User: The target is a bacterial NIPSNAP domain-containing protein.

Target sequence: MITCYLKYVIDPYQLEAFEHYGKLWIPLVEKFGGQHHGYFLPSEGANNIAMAMFTFPSLAAYESYRQQSMSDPECIAAFKLAEDKKFILSYERSFLRPVFGDRDR

Starting minibinder: GPKFTPEEAHEYLKKNHPEFLQELIKAAFDEEKRKELVEEFKKKHSEEDVAAAERMFKLMKVMEFQ

The two are predicted to dock like this:
Amino acid sequence: MITCYLKYVIDPYQLEAFEHYGKLWIPLVEKFGGQHHGYFLPSEGANNIAMAMFTFPSLAAYESYRQQSMSDPECIAAFKLAEDKKFILSYERSFLRPVFGDRDR
Amino acid sequence: GPKFTPEEAHEYLKKNHPEFLQELIKAAFDEEKRKELVEEFKKKHSEEDVAAAERMFKLMKVMEFQ
Repeated sequence: MITCYLKYVIDPYQLEAFEHYGKLWIPLVEKFGGQHHGYFLPSEGANNIAMAMFTFPSLAAYESYRQQSMSDPECIAAFKLAEDKKFILSYERSFLRPVFGDRDR
Repeated sequence: GPKFTPEEAHEYLKKNHPEFLQELIKAAFDEEKRKELVEEFKKKHSEEDVAAAERMFKLMKVMEFQ
């Protein structure tokens, strides 16, 4: 299993638009086989940092999701929203090995 | 020149240049490679083909956010 961690620098004047974008992407990642762990928006502290995490069985599965998302009409519409609004200013992506609790098997 | 929505550009390239579209998608994390692919494509293709390729290239900037 591999977890994709995305850290976003966002426009603090567009937090509602970014929240809407995150709500679109949760089911879209799941549509292509990922388990989404949520979007995390500013609450206390910095007003322009957000995070998202989602897990796939492998990097190959993540790559397959990426390839499918680029041809999926719903994903293309969500990408266009980000392109039009420009609420994401920059990003960092990391791939992490997840560790889950044994009690949640 | 021709203008495409993102959806139209994708459908146009899928229908008319599927191997080029596949190469762009494989380069999802490599903007320099995508730029090279589009520059070579522009040398050999029609104005309409080039417009679709450029529209897809522009969209792929935001595709990096996932």

None of these binders has been made or tested; structures and binding effects alike are predictions.

Is the binder mutant Arg34Lys predicted to bind more strongly?

Model: Yes, it is, and it becomes the reference. Neither side chain at this helix 3 position makes a lasting target contact. Binder Gln66 gains a hydrogen bond to target Tyr65, but the contacts don't explain how the mutation would cause that.

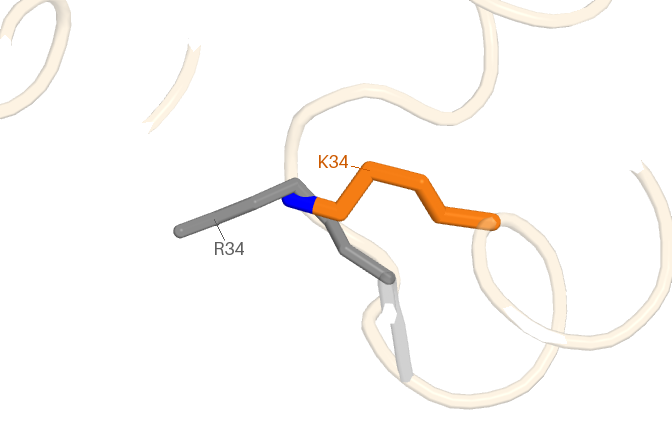
Arg34Lys, with the old side chain gray and the new one orange; target residues, blue in close-ups, are too distant to appear. The close-ups each come from a single predicted structure, whose polar contacts are dashed; only those that persist from model to model count as bonds in the text.

User: Label Glu64Met as a gain, a loss or neutral for binding.

Model: Neutral, by prediction, so the reference stands. In helix 4, methionine loses the hydrogen bond to target Tyr91 but keeps the packing against it and the backbone bond to target Arg93. The charge seems dispensable.

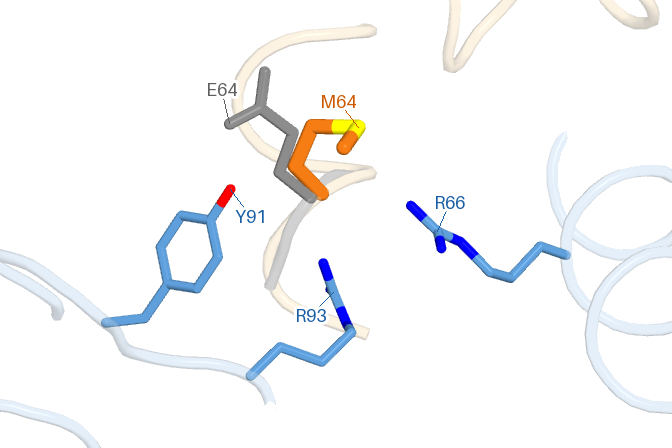
Glu64Met beside target Arg66, Tyr91 and Arg93.

User: How does His10Val rate?

Model: Beneficial to predicted binding, and it joins the reference. Like histidine, this helix 1 valine rests against target Ser71 and Ile76. Binder Lys14 now touches Ser71 and hydrogen-bonds to its backbone, so the smaller, nonpolar side chain may help the helix settle.

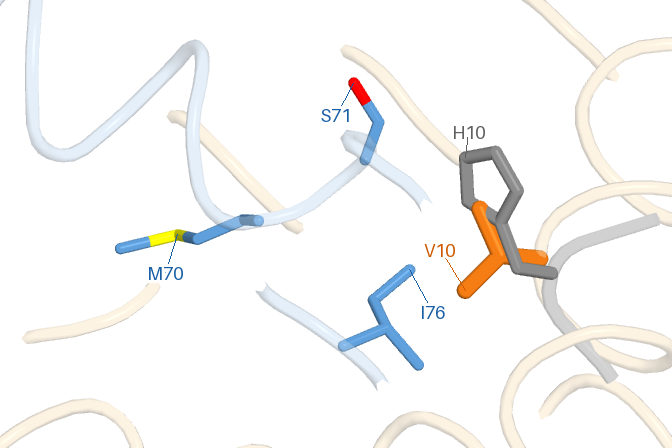
His10Val beside target Met70, Ser71 and Ile76.

User: Is Gln66Arg expected to bind worse?

Model: Yes, worse in the prediction. The binder's terminal glutamine hydrogen-bonds to target Tyr8, Tyr21, Tyr39 and Tyr65. Arginine retains contact with target Trp25 and Phe79 but trades those bonds for others, including one to target Ser69. It also brings positive charge near the target's own Arg66, a plausible source of repulsion.

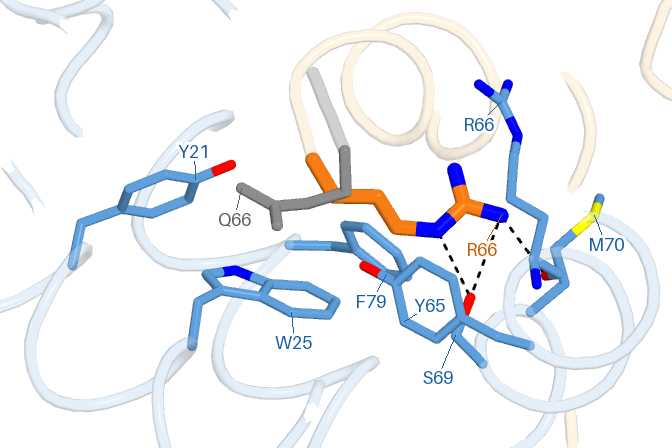
Gln66Arg among target Tyr21, Trp25, Tyr65, Arg66, Ser69 and Phe79.

User: Predict which way Val10Glu/Phe29Tyr shifts affinity.

Model: Downward; predicted affinity drops sharply. Glutamate still meets target Ser71 and Ile76, but binder Lys14 lets go of Ser71. The binder's loop residue Phe29 lies against target Arg66 and Met70, whereas tyrosine only grazes Arg66. Charge beside nonpolar Ile76 or poorer loop packing could be responsible.

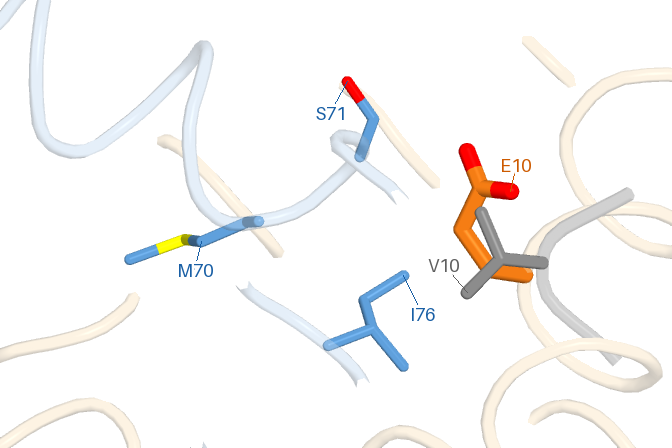
Val10Glu beside target Met70, Ser71 and Ile76.

User: Is Met63Ile predicted to bind more strongly?

Model: No, it is predicted to bind far more weakly. Both residues reach target Met70 and Phe79 from helix 4, so the contacts don't explain the drop. Perhaps flexible methionine fits where a branched side chain cannot.

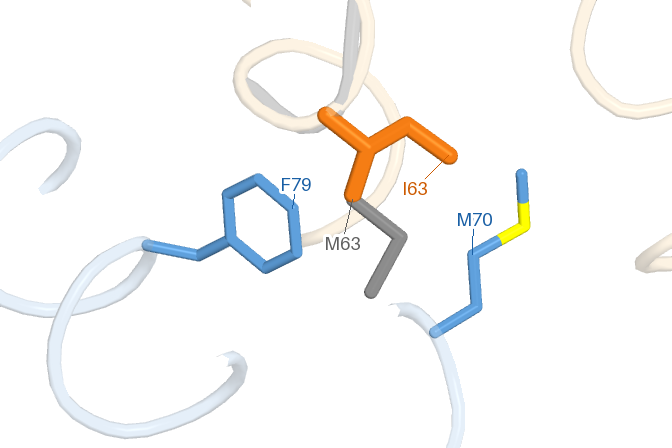
Met63Ile beside target Met70 and Phe79.

User: Is Ala28Ile a gain, a loss or neutral?

Model: Neutral, as modelled, so alanine stays. Either loop residue touches target Met70. Binder Phe29 loses Met70 and binder Leu59 loses target Ile76, so the extra bulk seems to shift packing without improving it.

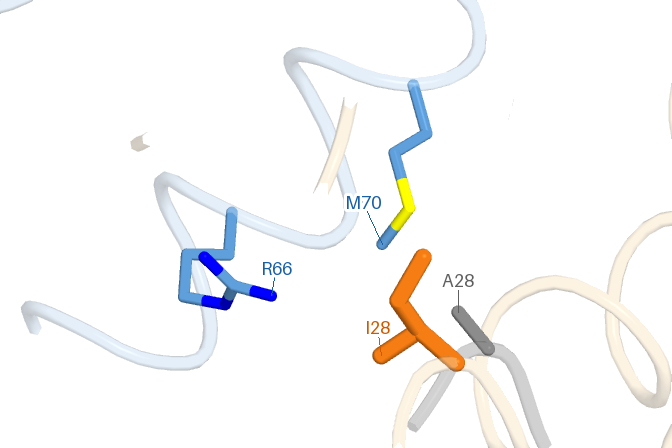
Ala28Ile beside target Arg66 and Met70.

User: Rate Val10Leu/Ile25Val.

Model: Very harmful to predicted binding. Leucine keeps target Ser71 but exchanges Ile76 for Pro73. Valine, in helix 2, retains target Gln67 and Met70, while binder Phe29 moves from Met70 to target Tyr62. Leucine may be too long or valine too short; the pair leaves that unresolved.

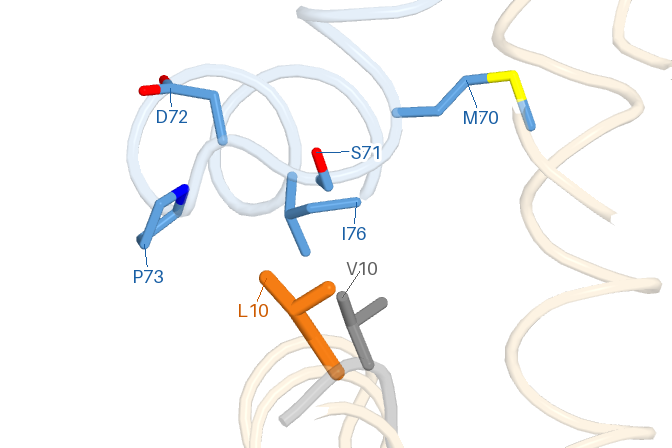
Val10Leu beside target Ser71, Pro73 and Ile76.

User: Should Ile25Met bind worse?

Model: Yes, worse, according to the prediction. Methionine still meets target Gln67 and Met70, and binder Met63 gains a backbone bond to target Arg66. However, binder Lys14 loses target Ser71, and binder Phe29 loses Met70. Isoleucine's compact shape may seat this region better.

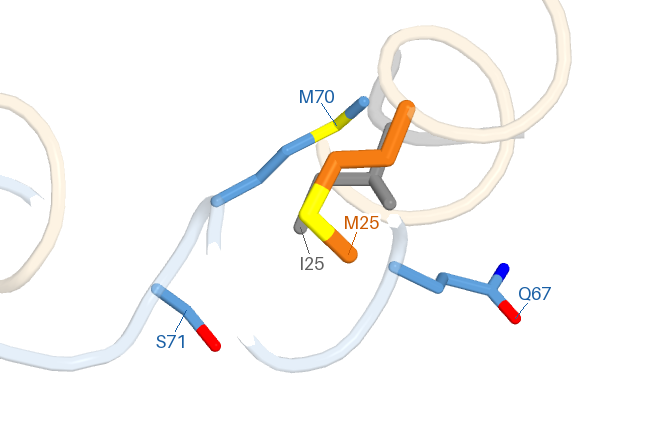
Ile25Met beside target Gln67, Met70 and Ser71.

User: Which way does Leu59Ser/Phe65Val move affinity?

Model: Downward, with a large predicted drop. Both positions are in helix 4. Serine gives up leucine's hydrophobic contacts with target Ile76 and Phe79. Valine keeps target Ile88 and Tyr91 but loses the backbone bond to target Tyr8. Packing also thins elsewhere, though binder Glu64 adds a backbone bond to Tyr91. Shrinking either side chain could contribute.

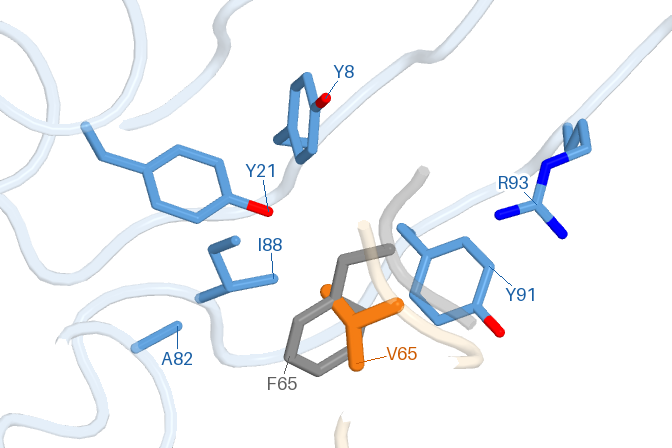
Phe65Val among target Tyr8, Ala82, Ile88 and Tyr91.

User: Is His17Tyr predicted to bind more strongly?

Model: No, predicted binding is comparable, and the reference is unchanged. Neither residue in this loop steadily touches the target, which probably explains the indifference.

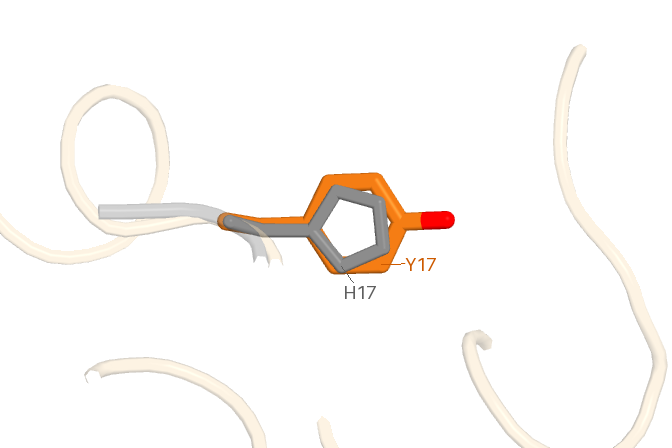
His17Tyr, with no target residue near enough to draw.

User: Label Glu64Gln as a gain, a loss or neutral.

Model: Neutral, as computed, so glutamate stays. Glutamine preserves the hydrogen bond and packing with target Tyr91, plus the backbone bond to target Arg93. Again, the negative charge appears unnecessary.

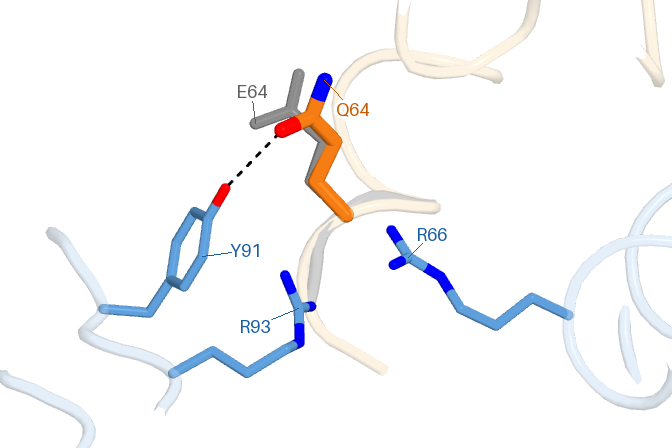
Glu64Gln beside target Arg66, Tyr91 and Arg93.

User: How does Phe65Ile rate?

Model: Harmful to predicted binding. Isoleucine still touches target Ile88 and Tyr91, but its backbone bonds to target Arg93 instead of Tyr8. Binder Val62 loses target Ala82, while binder Met63 gains a backbone bond to target Arg66. The aromatic ring may position the helix end better than a branched side chain does.

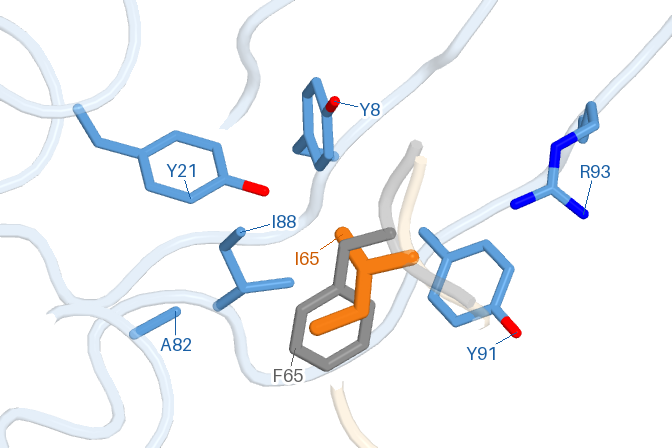
Phe65Ile among target Tyr8, Ile88, Tyr91 and Arg93.

User: Is Ile25Asn expected to bind worse?

Model: Yes, worse, as modelled. Asparagine keeps target Gln67 and Met70, but binder Ala28 and Phe29 leave Met70, and binder Lys14 loses its bond to target Ser71. New contacts, including binder Met60 with Met70, apparently don't compensate. A polar amide probably suits this methionine less well than isoleucine does.

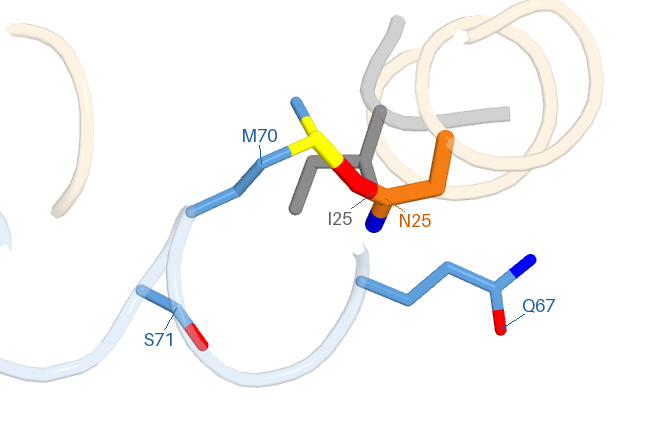
Ile25Asn beside target Gln67, Met70 and Ser71.

User: Predict the direction in which Met56Tyr/Leu59Phe shifts affinity.

Model: Upward; predicted affinity rises, and both helix 4 mutations join the reference. Tyrosine replaces packing against target Met70 with a hydrogen bond to its backbone. Phenylalanine keeps target Ile76 and Phe79 and extends to Lys80 and Glu83. Among other shifts, binder Glu7 reaches Lys80 and binder Phe65 reaches target Ala82. The new bond, the broader packing or both may help. Binder Phe29 loses Met70 here too, so that contact seems inessential.

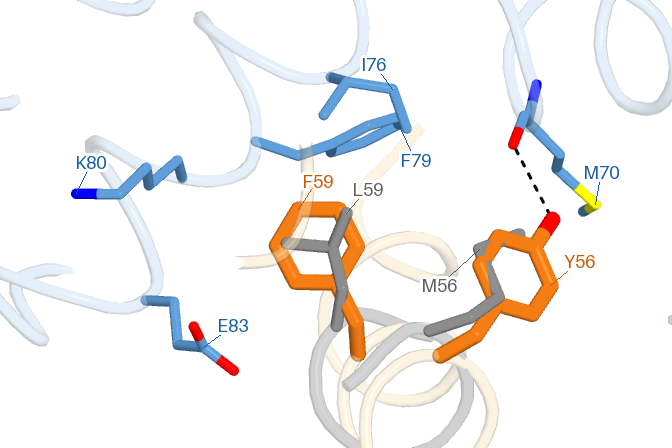
Met56Tyr/Leu59Phe beside target Met70, Ile76, Phe79, Lys80 and Glu83.

User: Is Glu64Leu predicted to bind more strongly?

Model: No, its predicted binding is weaker. Leucine keeps the packing against target Tyr91 and the backbone bond to target Arg93, but loses the Tyr91 hydrogen bond. Methionine loses that harmlessly in an earlier reference, so the cause may instead be leucine's shape, or the accompanying loss of binder Gln66's bond to target Tyr65.

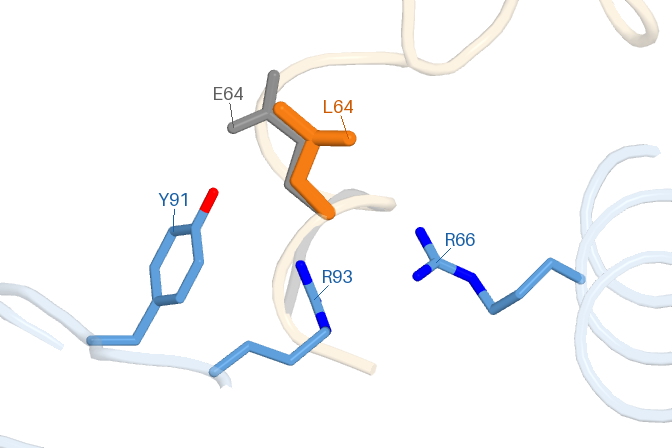
Glu64Leu beside target Arg66, Tyr91 and Arg93.

User: Is Gln66Ile a gain, a loss or neutral?

Model: Neutral, by prediction, so glutamine stays. Isoleucine gives up the side-chain bonds to the target's tyrosines but nestles against target Trp25, Tyr65, Arg66 and Phe79. Its backbone keeps the bond to target Tyr62 and adds bonds to target Arg66 and Arg93. These contacts may offset the loss.

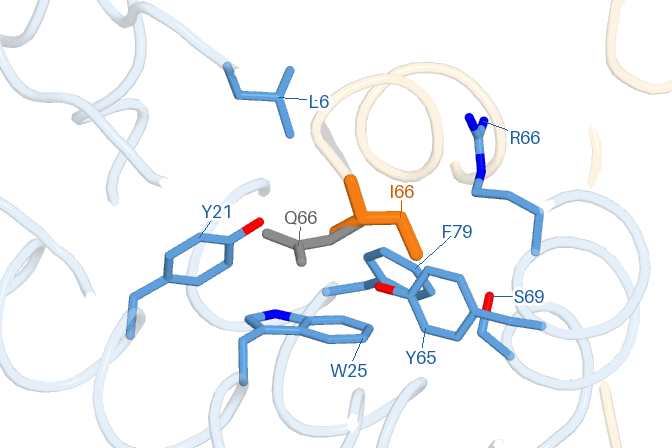
Gln66Ile among target Tyr21, Trp25, Tyr65, Arg66 and Phe79.

User: Which design is best overall, and what does this target want?

Model: Arg34Lys/His10Val/Met56Tyr/Leu59Phe, which has a confidently modelled interface and is predicted to bind far better than the start.

Final sequence: GPKFTPEEAVEYLKKNHPEFLQELIKAAFDEEKKKELVEEFKKKHSEEDVAAAERYFKFMKVMEFQ

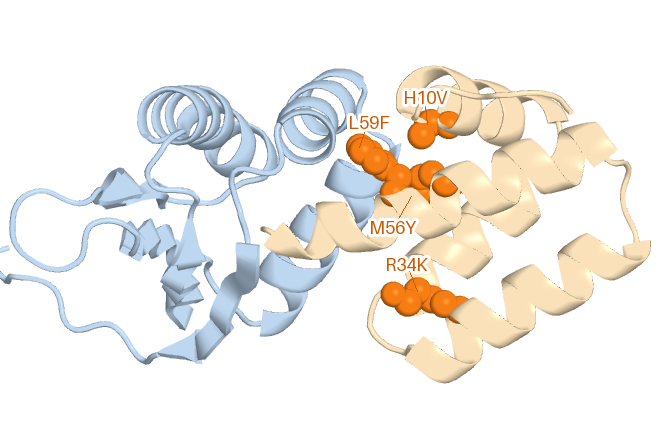
The final complex, with the target pale blue, the binder pale orange and the mutated side chains as orange spheres.

The predictions favor closely fitted nonpolar side chains over target Met70, Ile76 and Phe79. On the binder, that means small Val10, isoleucine at 25, unbranched Met63, and the aromatic pair Tyr56 and Phe59, assessed only together. At the binder's end, they favor aromatic Phe65 against target Ile88 and Tyr91, and an uncharged residue 66, either glutamine or isoleucine, in the aromatic pocket. Binder position 64 accepts glutamate, glutamine or methionine. Lys34 is also favored, for unclear reasons.

They disfavor arginine at binder position 66, isoleucine at 63 or 65, leucine at 64, and methionine or asparagine at 25. They also weigh heavily against Val10Glu/Phe29Tyr, Val10Leu/Ile25Val and Leu59Ser/Phe65Val, though only as pairs.